# Nanobody variants against the antirestriction protein ArdR

The target was the antirestriction protein ArdR from the Pseudomonas syringae group.

Target sequence: MQQLIEALRSTAAKWRAGNLEYREGVVLIWQGAVYGWKDSLRDPSDENPGVYAVNETDHIFIAEGGDECNGAKCWVAAVLDNK

Starting nanobody, numbered sequentially along the chain: QVQLQESGGGLVAAGGSLRLSCAASGNISNILNYGWYRQAPGKERELVASINFPGRMKYADSVKGRFTISRDNAKNTVYLAMASLKPEDTAVYYCAASEFSIGPSRGSADEEYEYWGQGTQVTVSS

The predicted pose of the binder on its target:
Amino acid sequence: MQQLIEALRSTAAKWRAGNLEYREGVVLIWQGAVYGWKDSLRDPSDENPGVYAVNETDHIFIAEGGDECNGAKCWVAAVLDNK
Amino acid sequence: QVQLQESGGGLVAAGGSLRLSCAASGNISNILNYGWYRQAPGKERELVASINFPGRMKYADSVKGRFTISRDNAKNTVYLAMASLKPEDTAVYYCAASEFSIGPSRGSADEEYEYWGQGTQVTVSS
């Protein structure tokens, strides 16, 4: 768990460093690769269940519920960093 | 440099079917997202279908239930299967690809894709 969290944050930070106009919002990560960015954590049905989103303050969310045909039902905090 | 080559367009009667192909070549190792666009004479280019890296497929309302996007990673090829074609589907169809996608709330779709094919004409007769 902790190694996955650090990898997601590192991956998102590296992408943002090369893409400076996308400073807010969430970086979308699937199987360790950034494939997209959104201006906010919204529209979970646009993404497959299991996609990670990392916001500009390194909070991590996962798309949960639904299926591949309909997309995910919600974004859920994957880690409670202060705990 | 990435090149996209569309094929499979042509003339078809209303109610008919076509399958478009888009073969990607060049430095394609980082291409993760694909889209199909179309432009009819006198109209703006519009998104028809997209498929992102995880495999989520999205469609314009005007083609839902009739068109299907798919991809074959082994062949670096994206397809658009078009069924129940209507005269209003007549357009030049373009393949587009990118390393990452901007979310659906961004503006023009042209600005979200880095690479574009030259287009293939689809003409649907009544």
């Amino acid at each position: 768990m902790q190694q996955l969290i650090e990898a997601l944050r590192s991956t998102a930070a590296k992408w943002r460093a090369g893409n400076l106009e996308y400073r807010e919002g969430v970086v979308l990560i699937w199987q360790g690769a950034v494939y997209g960015w959104k201006d906010s954590l919204r529209d979970p049905s646009d993404e497959n269940p299991g996609v990670y989103a990392v916001n500009e303050t390194d909070h991590i969310f996962i798309a949960e519920g639904g299926d591949e045909c309909n997309g995910a039902k919600c974004w859920v905090a994957a880690v409670l960093d202060n705990k | 440099q990435v090149q996209l080559q569309e094929s499979g367009g042509g003339l078809v009667a209303a109610g008919g079917s076509l399958r478009l192909s888009c073969a990607a070549s060049g430095n394609i190792s980082n291409i993760l997202n694909y889209g199909w666009y179309r432009q009819a004479p006198g109209k703006e280019r519009e998104l028809v279908a997209s498929i992102n890296f995880p495999g989520r497929m999205k469609y314009a309302d005007s083609v839902k239930g009739r068109f299907t996007i798919s991809r074959d990673n082994a062949k670096n090829t994206v397809y658009l299967a078009m069924a129940s074609l209507k005269p209003e589907d007549t357009a030049v169809y373009y393949c587009a690809a990118s390393e990452f996608s901007i979310g659906p709330s961004r503006g023009s779709a042209d600005e979200e894709y880095e690479y574009w094919g030259q287009g293939t004409q689809v003409t649907v007769s009544s």

Every structure and binding outcome described here was predicted by computer rather than measured.

## 1. F53V/F100L

In the starting nanobody, Phe53 in CDR2 lay against the target's Trp30 and Tyr35, and Phe100 in CDR3 against its Trp15 and Tyr35. With both rings swapped for aliphatic side chains, the variant was predicted to bind more weakly and was dropped. Leu100 kept both partners, but Val53 only grazed Trp30, and the binder's Asn33 lost a hydrogen bond to the Tyr35 backbone. Poorer packing at position 53 may have contributed.

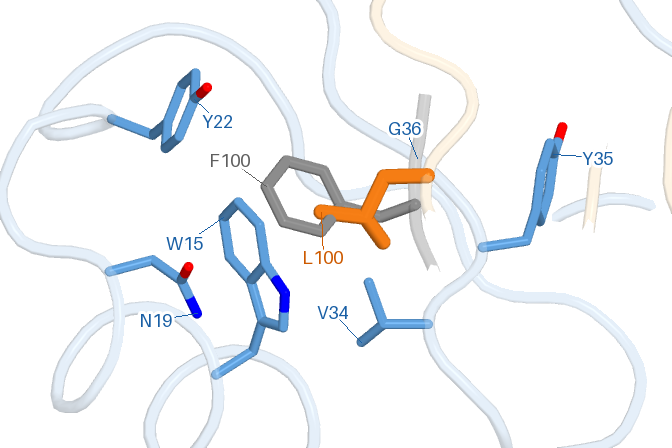
F100L near Trp15 and Tyr35, with the old side chain in gray, the new one in orange and target residues in blue. In every panel, a dashed line is a polar contact in that particular model; the discussion ignores those that don't recur across predictions.

## 2. L32A/F100L

This variant repeated F100L and shortened Leu32 in CDR1, which rested on the target's Tyr35. Computed binding went up, and it became the working design. Ala32 still met Tyr35, Leu100 met target residues Trp15 and Tyr35, and the binder's Asn33 again lost its hydrogen bond. Neither that loss nor Leu100 therefore prevented an improvement, although the contacts did not reveal which swap brought it.

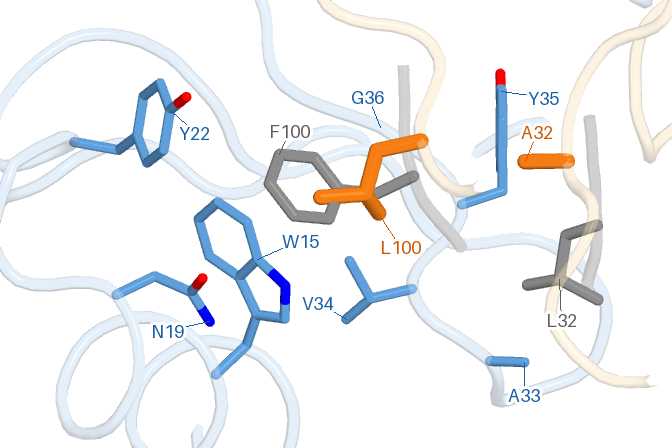
L32A and F100L beside the target's Trp15, Tyr22 and Tyr35.

## 3. R56H/G103T

Arg56 in CDR2 hydrogen-bonded to the target backbone at Ser45, Cys69 and Asn70, while Gly103 in CDR3 paired with the backbone of the target's Trp37. The double swap was predicted to bind worse and was set aside. His56 kept the Ser45 bond and traded the others for bonds to target residues Glu68 and Asn48; Thr103 added contacts with the target's Lys38 and Asp39. These gains may not have made up for the arginine's longer reach.

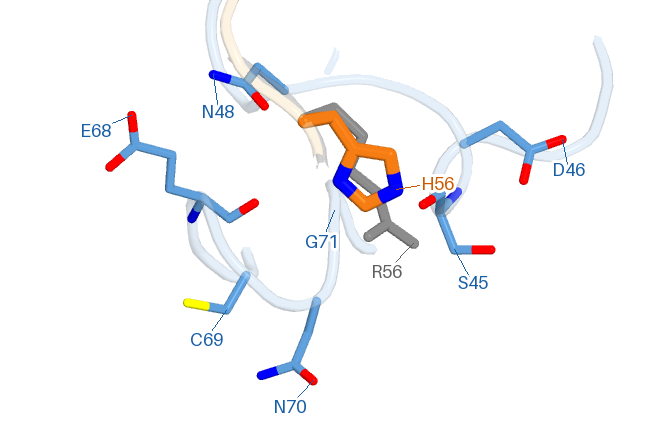
R56H among the target's Ser45, Asp46, Asn48, Glu68 and Asn70.

## 4. P54V/G103I

Branched side chains replaced Pro54 in CDR2, which nestled among the target's Trp30, Tyr35, Asn48 and Val51, and Gly103, the backbone partner of its Trp37. Computed binding fell sharply, so the working design stood. The nanobody could no longer be placed reliably on the target. Proline and glycine both have unusual backbone preferences, and either swap might have distorted a binding loop.

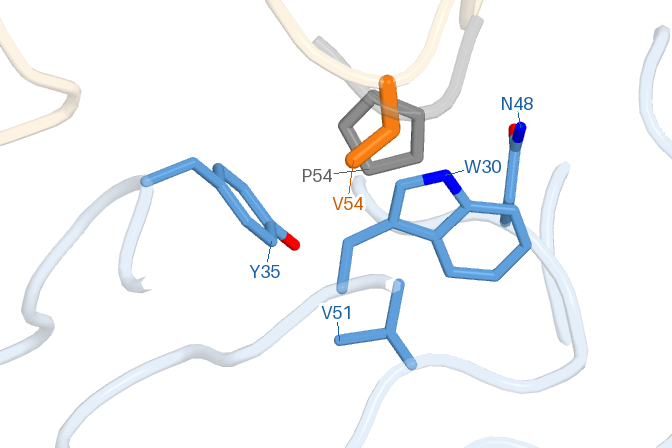
P54V with the target's Trp30, Tyr35, Asn48 and Val51.

## 5. S101Y/S108N

In CDR3, Ser101 made backbone-to-backbone hydrogen bonds with the target's Tyr35 and Trp37, and Ser108 only brushed its Asp46. The variant was predicted to bind more tightly, and both swaps were carried forward.

Tyr101 preserved the backbone pairing, laid its ring against target residues Leu28, Tyr35, Gly36 and Glu47, and hydrogen-bonded to Glu47 and the Asp46 backbone. The binder's Lys58 exchanged its salt bridge with Asp46 for a bond to that residue's backbone. Asn108 made no lasting contact, so the tyrosine was the likelier cause, though this variant did not separate the two.

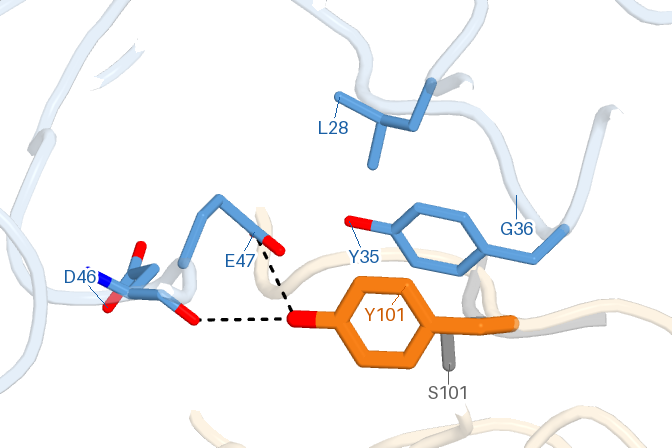
S101Y with the target's Leu28, Tyr35, Gly36, Asp46 and Glu47.

## 6. F53T

Phe53, still against the target's Trp30 and Tyr35, was swapped alone for threonine. Predicted binding improved, and Thr53 joined the working design. It touched Tyr35 and gave up Trp30, suggesting that a large ring was unnecessary here. No new contact explained the gain. A small polar residue may suit the site better than the similarly sized valine of variant 1, but the two were tried in different backgrounds.

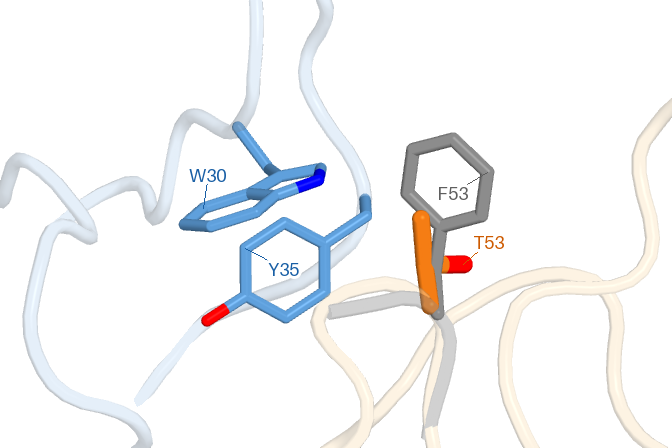
F53T next to the target's Trp30 and Tyr35.

## 7. L100F/P104Y

Leu100, by now touching the target's Trp15, Tyr22 and Gly36, reverted to phenylalanine, and Pro104, which leaned on the target's Asp46, became tyrosine. The pair was predicted to bind far more weakly and was not kept. Phe100 met target residues Trp15, Val34 and Tyr35, and Tyr104 met Trp37 and Asp39. CDR3 gained other contacts too, but the binder's Arg56 lost its hold on the target's Glu47, Asn48 and Glu68. A reshaped CDR3 may have compromised the fit of CDR2.

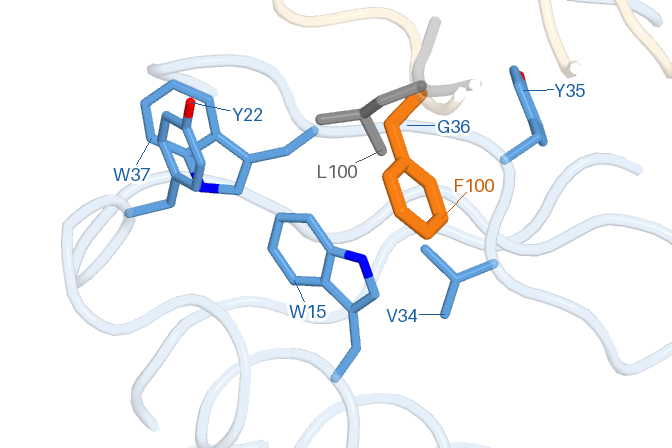
L100F near the target's Trp15, Tyr22, Val34 and Tyr35.

## 8. Y101L/S105H

Leucine replaced Tyr101, with its ring contacts and hydrogen bonds, and histidine replaced Ser105, which skimmed the target's Asp39 and Arg42. Computed binding dropped steeply, and both swaps were discarded. His105 formed a hydrogen bond to Asp39, but Leu101 made only glancing contacts and no longer paired with the target backbone at Tyr35 and Trp37. One new peripheral bond probably could not offset the loss of that central attachment.

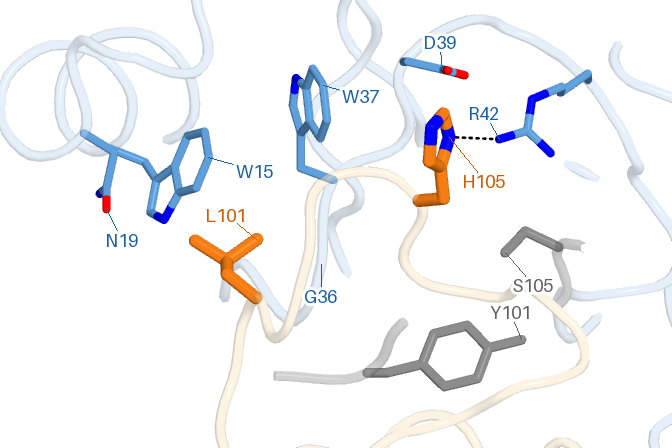
Y101L and S105H near the target's Trp15, Trp37, Asp39 and Arg42, with the old binder laid onto the new pose.

## 9. M57K/K58N

In CDR2, Met57 lay against the target's Glu68 and paired with its backbone, while Lys58 touched and hydrogen-bonded to the target's Asp46. This variant was predicted to bind worse, leaving the working design as it was. Lys57 hardly reached Glu68 despite their opposite charges, Asn58 had no consistent partner, and neighbouring Arg56 lost its bond to Glu68. Together the swaps seemed to loosen this stretch of the binder.

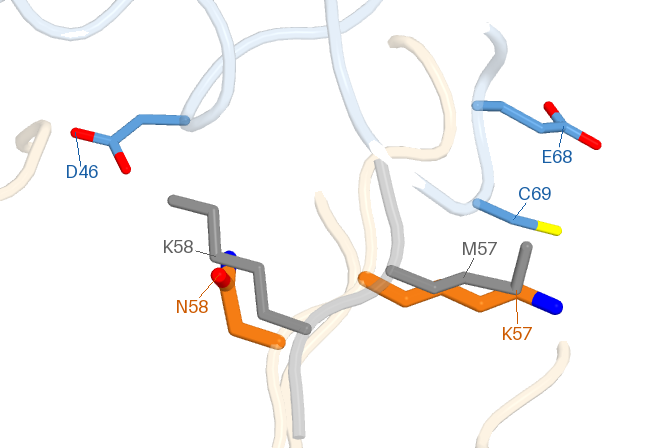
M57K and K58N with the target's Asp46, Glu68 and Cys69.

## 10. D110E

Asp110 in CDR3, which had no persistent contact with the target, was lengthened to glutamate. Computed binding stayed about the same, and the swap was not adopted. Glu110 found no partner either, consistent with a change that preserved the charge and lay outside the contact surface.

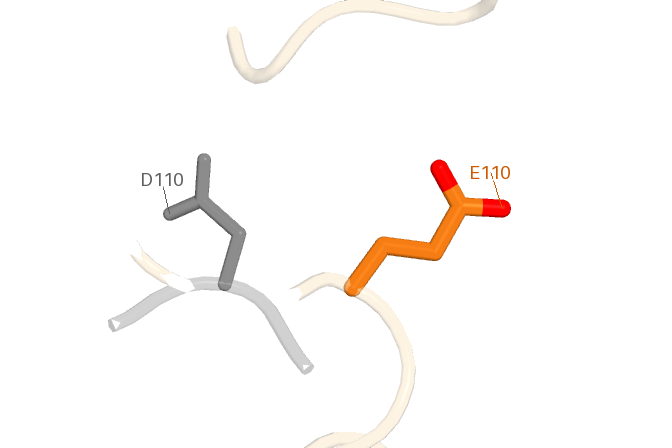
D110E, with no target residue close enough to be drawn.

## 11. P54V

Valine replaced Pro54 on its own, at the site formed by the target's Trp30, Tyr35, Asn48 and Val51. The variant was predicted to bind much more weakly, so the proline stayed. No dependable binding arrangement emerged, showing that this swap could upset the modelled complex without G103I. Valine is close to proline in size, which pointed to ring shape or backbone restraint as the missing feature.

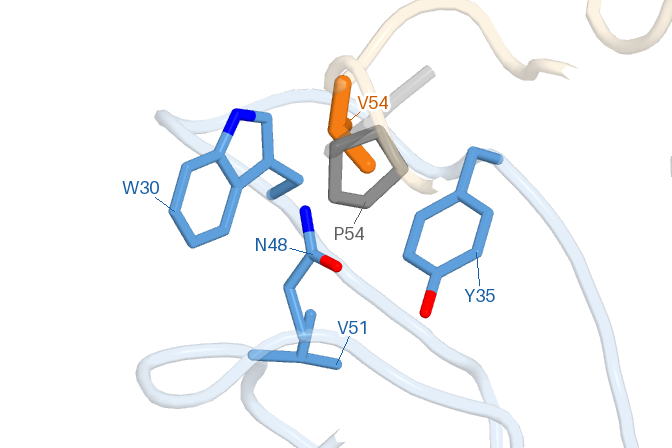
P54V beside the target's Trp30, Tyr35, Asn48 and Val51.

## 12. Y101F/G103K

These swaps removed the hydroxyl of Tyr101, which bonded to the target's Asp46 and Glu47, and put lysine at Gly103, opposite the target's Trp37. Computed binding went down by a wide margin, and neither was retained. Phe101 merely brushed the target's Tyr35, Lys103 held no stable contact, and both positions lost their backbone pairing. CDR3 appeared to have slipped off the target strand, and either swap could have contributed.

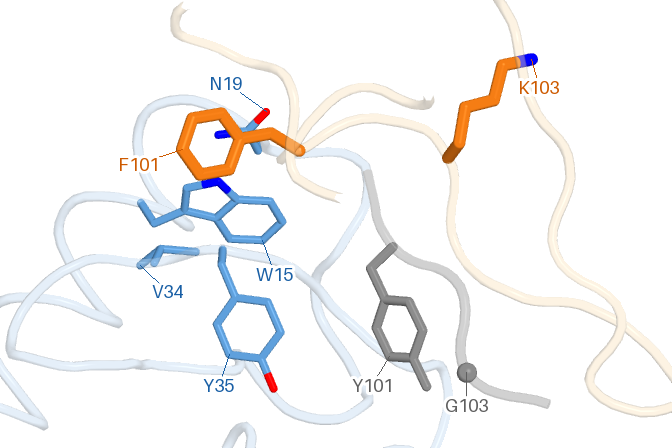
Y101F and G103K near the target's Trp15, Val34 and Tyr35, with the old binder laid onto the new pose.

## 13. Y101F

Here the only change was removal of the Tyr101 hydroxyl, which faced the target's Asp46 and Glu47. The variant was predicted to bind far worse, and tyrosine was retained. Phe101 still touched target residues Leu28, Tyr35 and Glu47 and kept the backbone pairing, but the hydrogen bonds to Asp46 and Glu47 disappeared. The binder's Lys58 returned to its salt bridge with Asp46. The site thus seemed to need a hydroxyl held at the end of a ring, farther out than the original serine could reach.

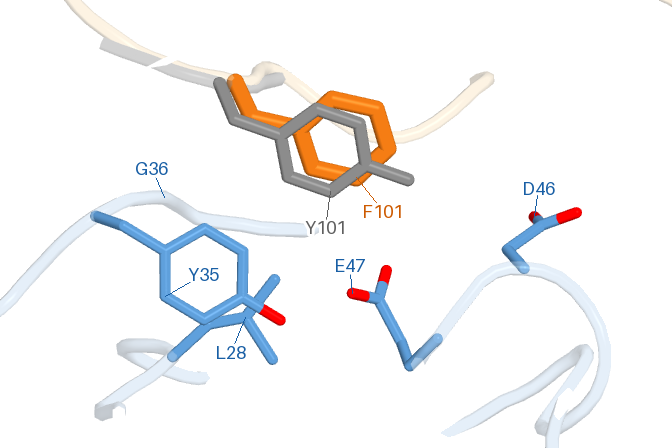
Y101F among the target's Leu28, Tyr35, Asp46 and Glu47.

## 14. M57F

Met57, the backbone partner of the target's Glu68, became phenylalanine. Computed binding went down, and methionine stayed. The ring lay against target residues Glu68 and Cys69, but the backbone hydrogen bond was gone, and the binder's Arg56 no longer leaned on the target's Asn70. As in variant 9, weaker predicted binding accompanied the loss of that bond, which may matter more than added side-chain contact.

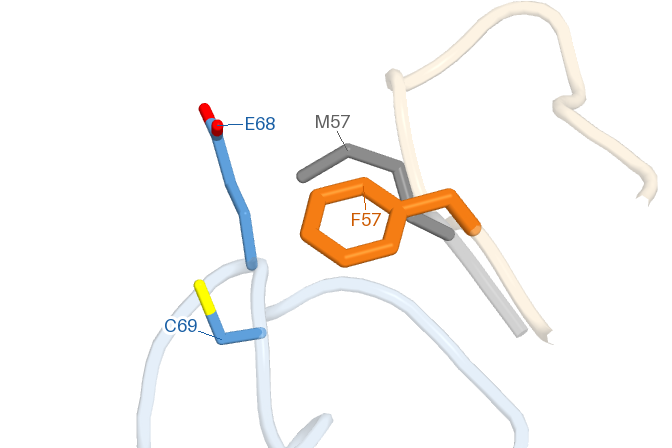
M57F next to the target's Glu68 and Cys69.

## 15. P54A/G103E

Alanine took the place of Pro54 beside the target's Trp30 and Tyr35, and glutamate replaced Gly103 at the target's Trp37. Much weaker binding was predicted, and the variant was dropped. Its position on the target was too uncertain for contacts to be read. The result resembled the earlier losses of Pro54, although an acidic side chain near the target's Asp39 could also have hurt.

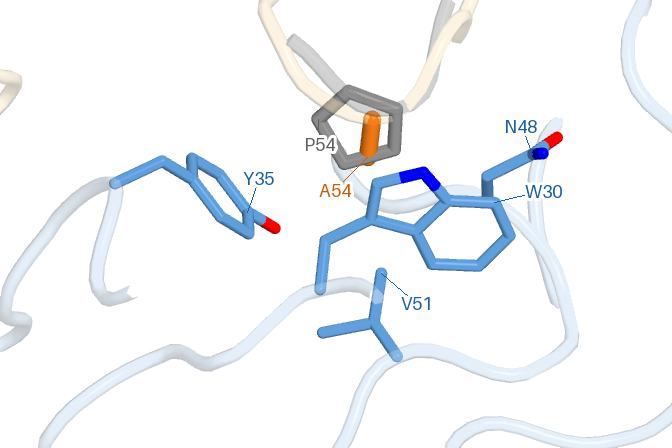
P54A with the target's Trp30, Tyr35, Asn48 and Val51.

## 16. A32S/R56T

Ala32 touched the target's Tyr35. Arg56 by this stage bonded to the target backbone at Ser45, Glu68 and Cys69 and ran alongside Asp46, Glu47, Asn48, Asn70 and Gly71. Swapping both lowered computed binding greatly, so the working design was unchanged. Ser32 added a hydrogen bond to the Tyr35 backbone, but Thr56 bonded only to the Asn48 backbone. Threonine was probably too short to bridge the two target segments that arginine had joined.

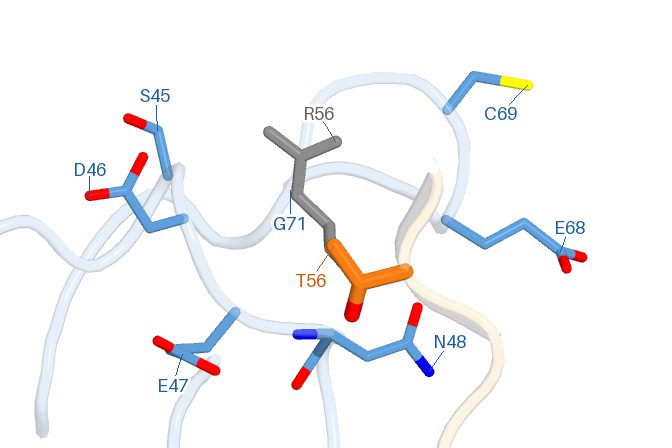
R56T among the target's Ser45, Asp46, Asn48, Glu68 and Cys69.

## 17. P54L

Leucine, a larger hydrophobic residue, replaced Pro54 against the target's Trp30, Tyr35, Asn48 and Val51. This variant was predicted to bind far more weakly and was set aside. Once again no trustworthy placement was found. Alanine, valine and leucine had now all accompanied large losses, suggesting that proline's geometry mattered more than side-chain size or hydrophobicity.

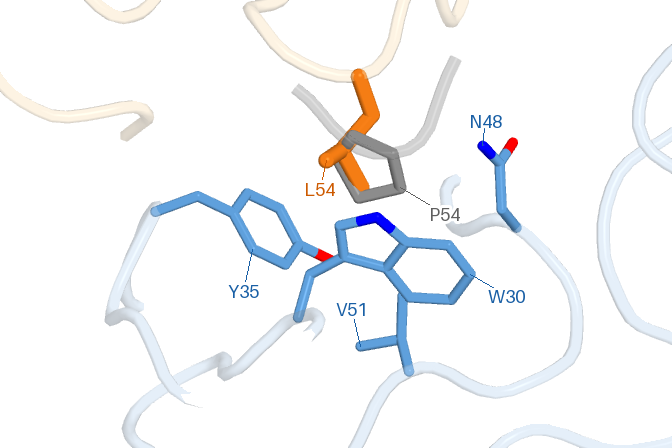
P54L with the target's Trp30, Tyr35, Asn48 and Val51.

## 18. S105R

Ser105 in CDR3, in light contact with the target's Asp39 and Arg42, became arginine. The variant was predicted to bind better and became the working design. Arg105 only skimmed target residues Trp37, Asp39 and Arg42, so direct contacts did not account for the gain. Attraction to Asp39 and other nearby acidic residues was one possibility.

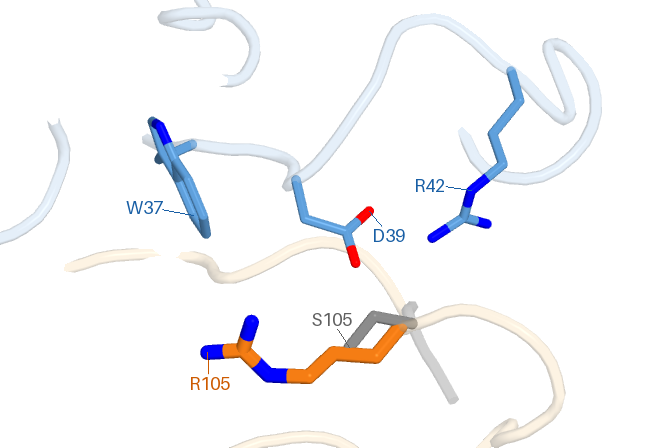
S105R near the target's Trp37, Asp39 and Arg42.

## Final design

Variant 18 was the best overall, carrying L32A/F53T/F100L/S101Y/S105R/S108N. It was predicted to bind far more tightly than the starting nanobody, and its interface was modelled with confidence.

Final sequence: QVQLQESGGGLVAAGGSLRLSCAASGNISNIANYGWYRQAPGKERELVASINTPGRMKYADSVKGRFTISRDNAKNTVYLAMASLKPEDTAVYYCAASELYIGPRRGNADEEYEYWGQGTQVTVSS

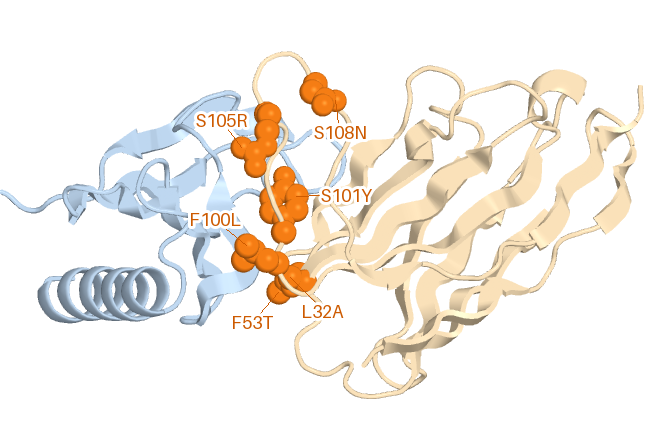
The whole final complex, with the target in pale blue, the binder in pale orange and side chains that differ from the start as orange spheres.

## What the predictions favored against ArdR

In CDR3, the predictions favored backbone pairing of binder positions 101 and 103 with the target strand at Tyr35 and Trp37. Position 101 called for tyrosine, whose ring covered that strand while its hydroxyl reached the target's Glu47. On either side, the binder's aliphatic Leu100 and Ile102 lay among the target's aromatic Trp15, Tyr22 and Trp37. Glycine was the safest choice at 103, though it was never swapped alone, and arginine was preferred to serine at 105.

In CDR2, they favored proline at 54, against the target's Trp30 and Tyr35, and a long arginine at 56, linking the target backbone around Ser45 and Glu68. The evidence for Arg56 came from contacts and paired swaps. The binder's Met57 and Lys58 added hydrogen bonds to the same two segments. Small side chains sufficed beside the target's Tyr35, namely threonine at binder position 53 and alanine at position 32 in CDR1.

The predictions argued most clearly against replacing Pro54 or removing the Tyr101 hydroxyl. They also disfavored variants that shortened Arg56 or gained side-chain contacts at the cost of the backbone bonds made by positions 56, 57 and 101.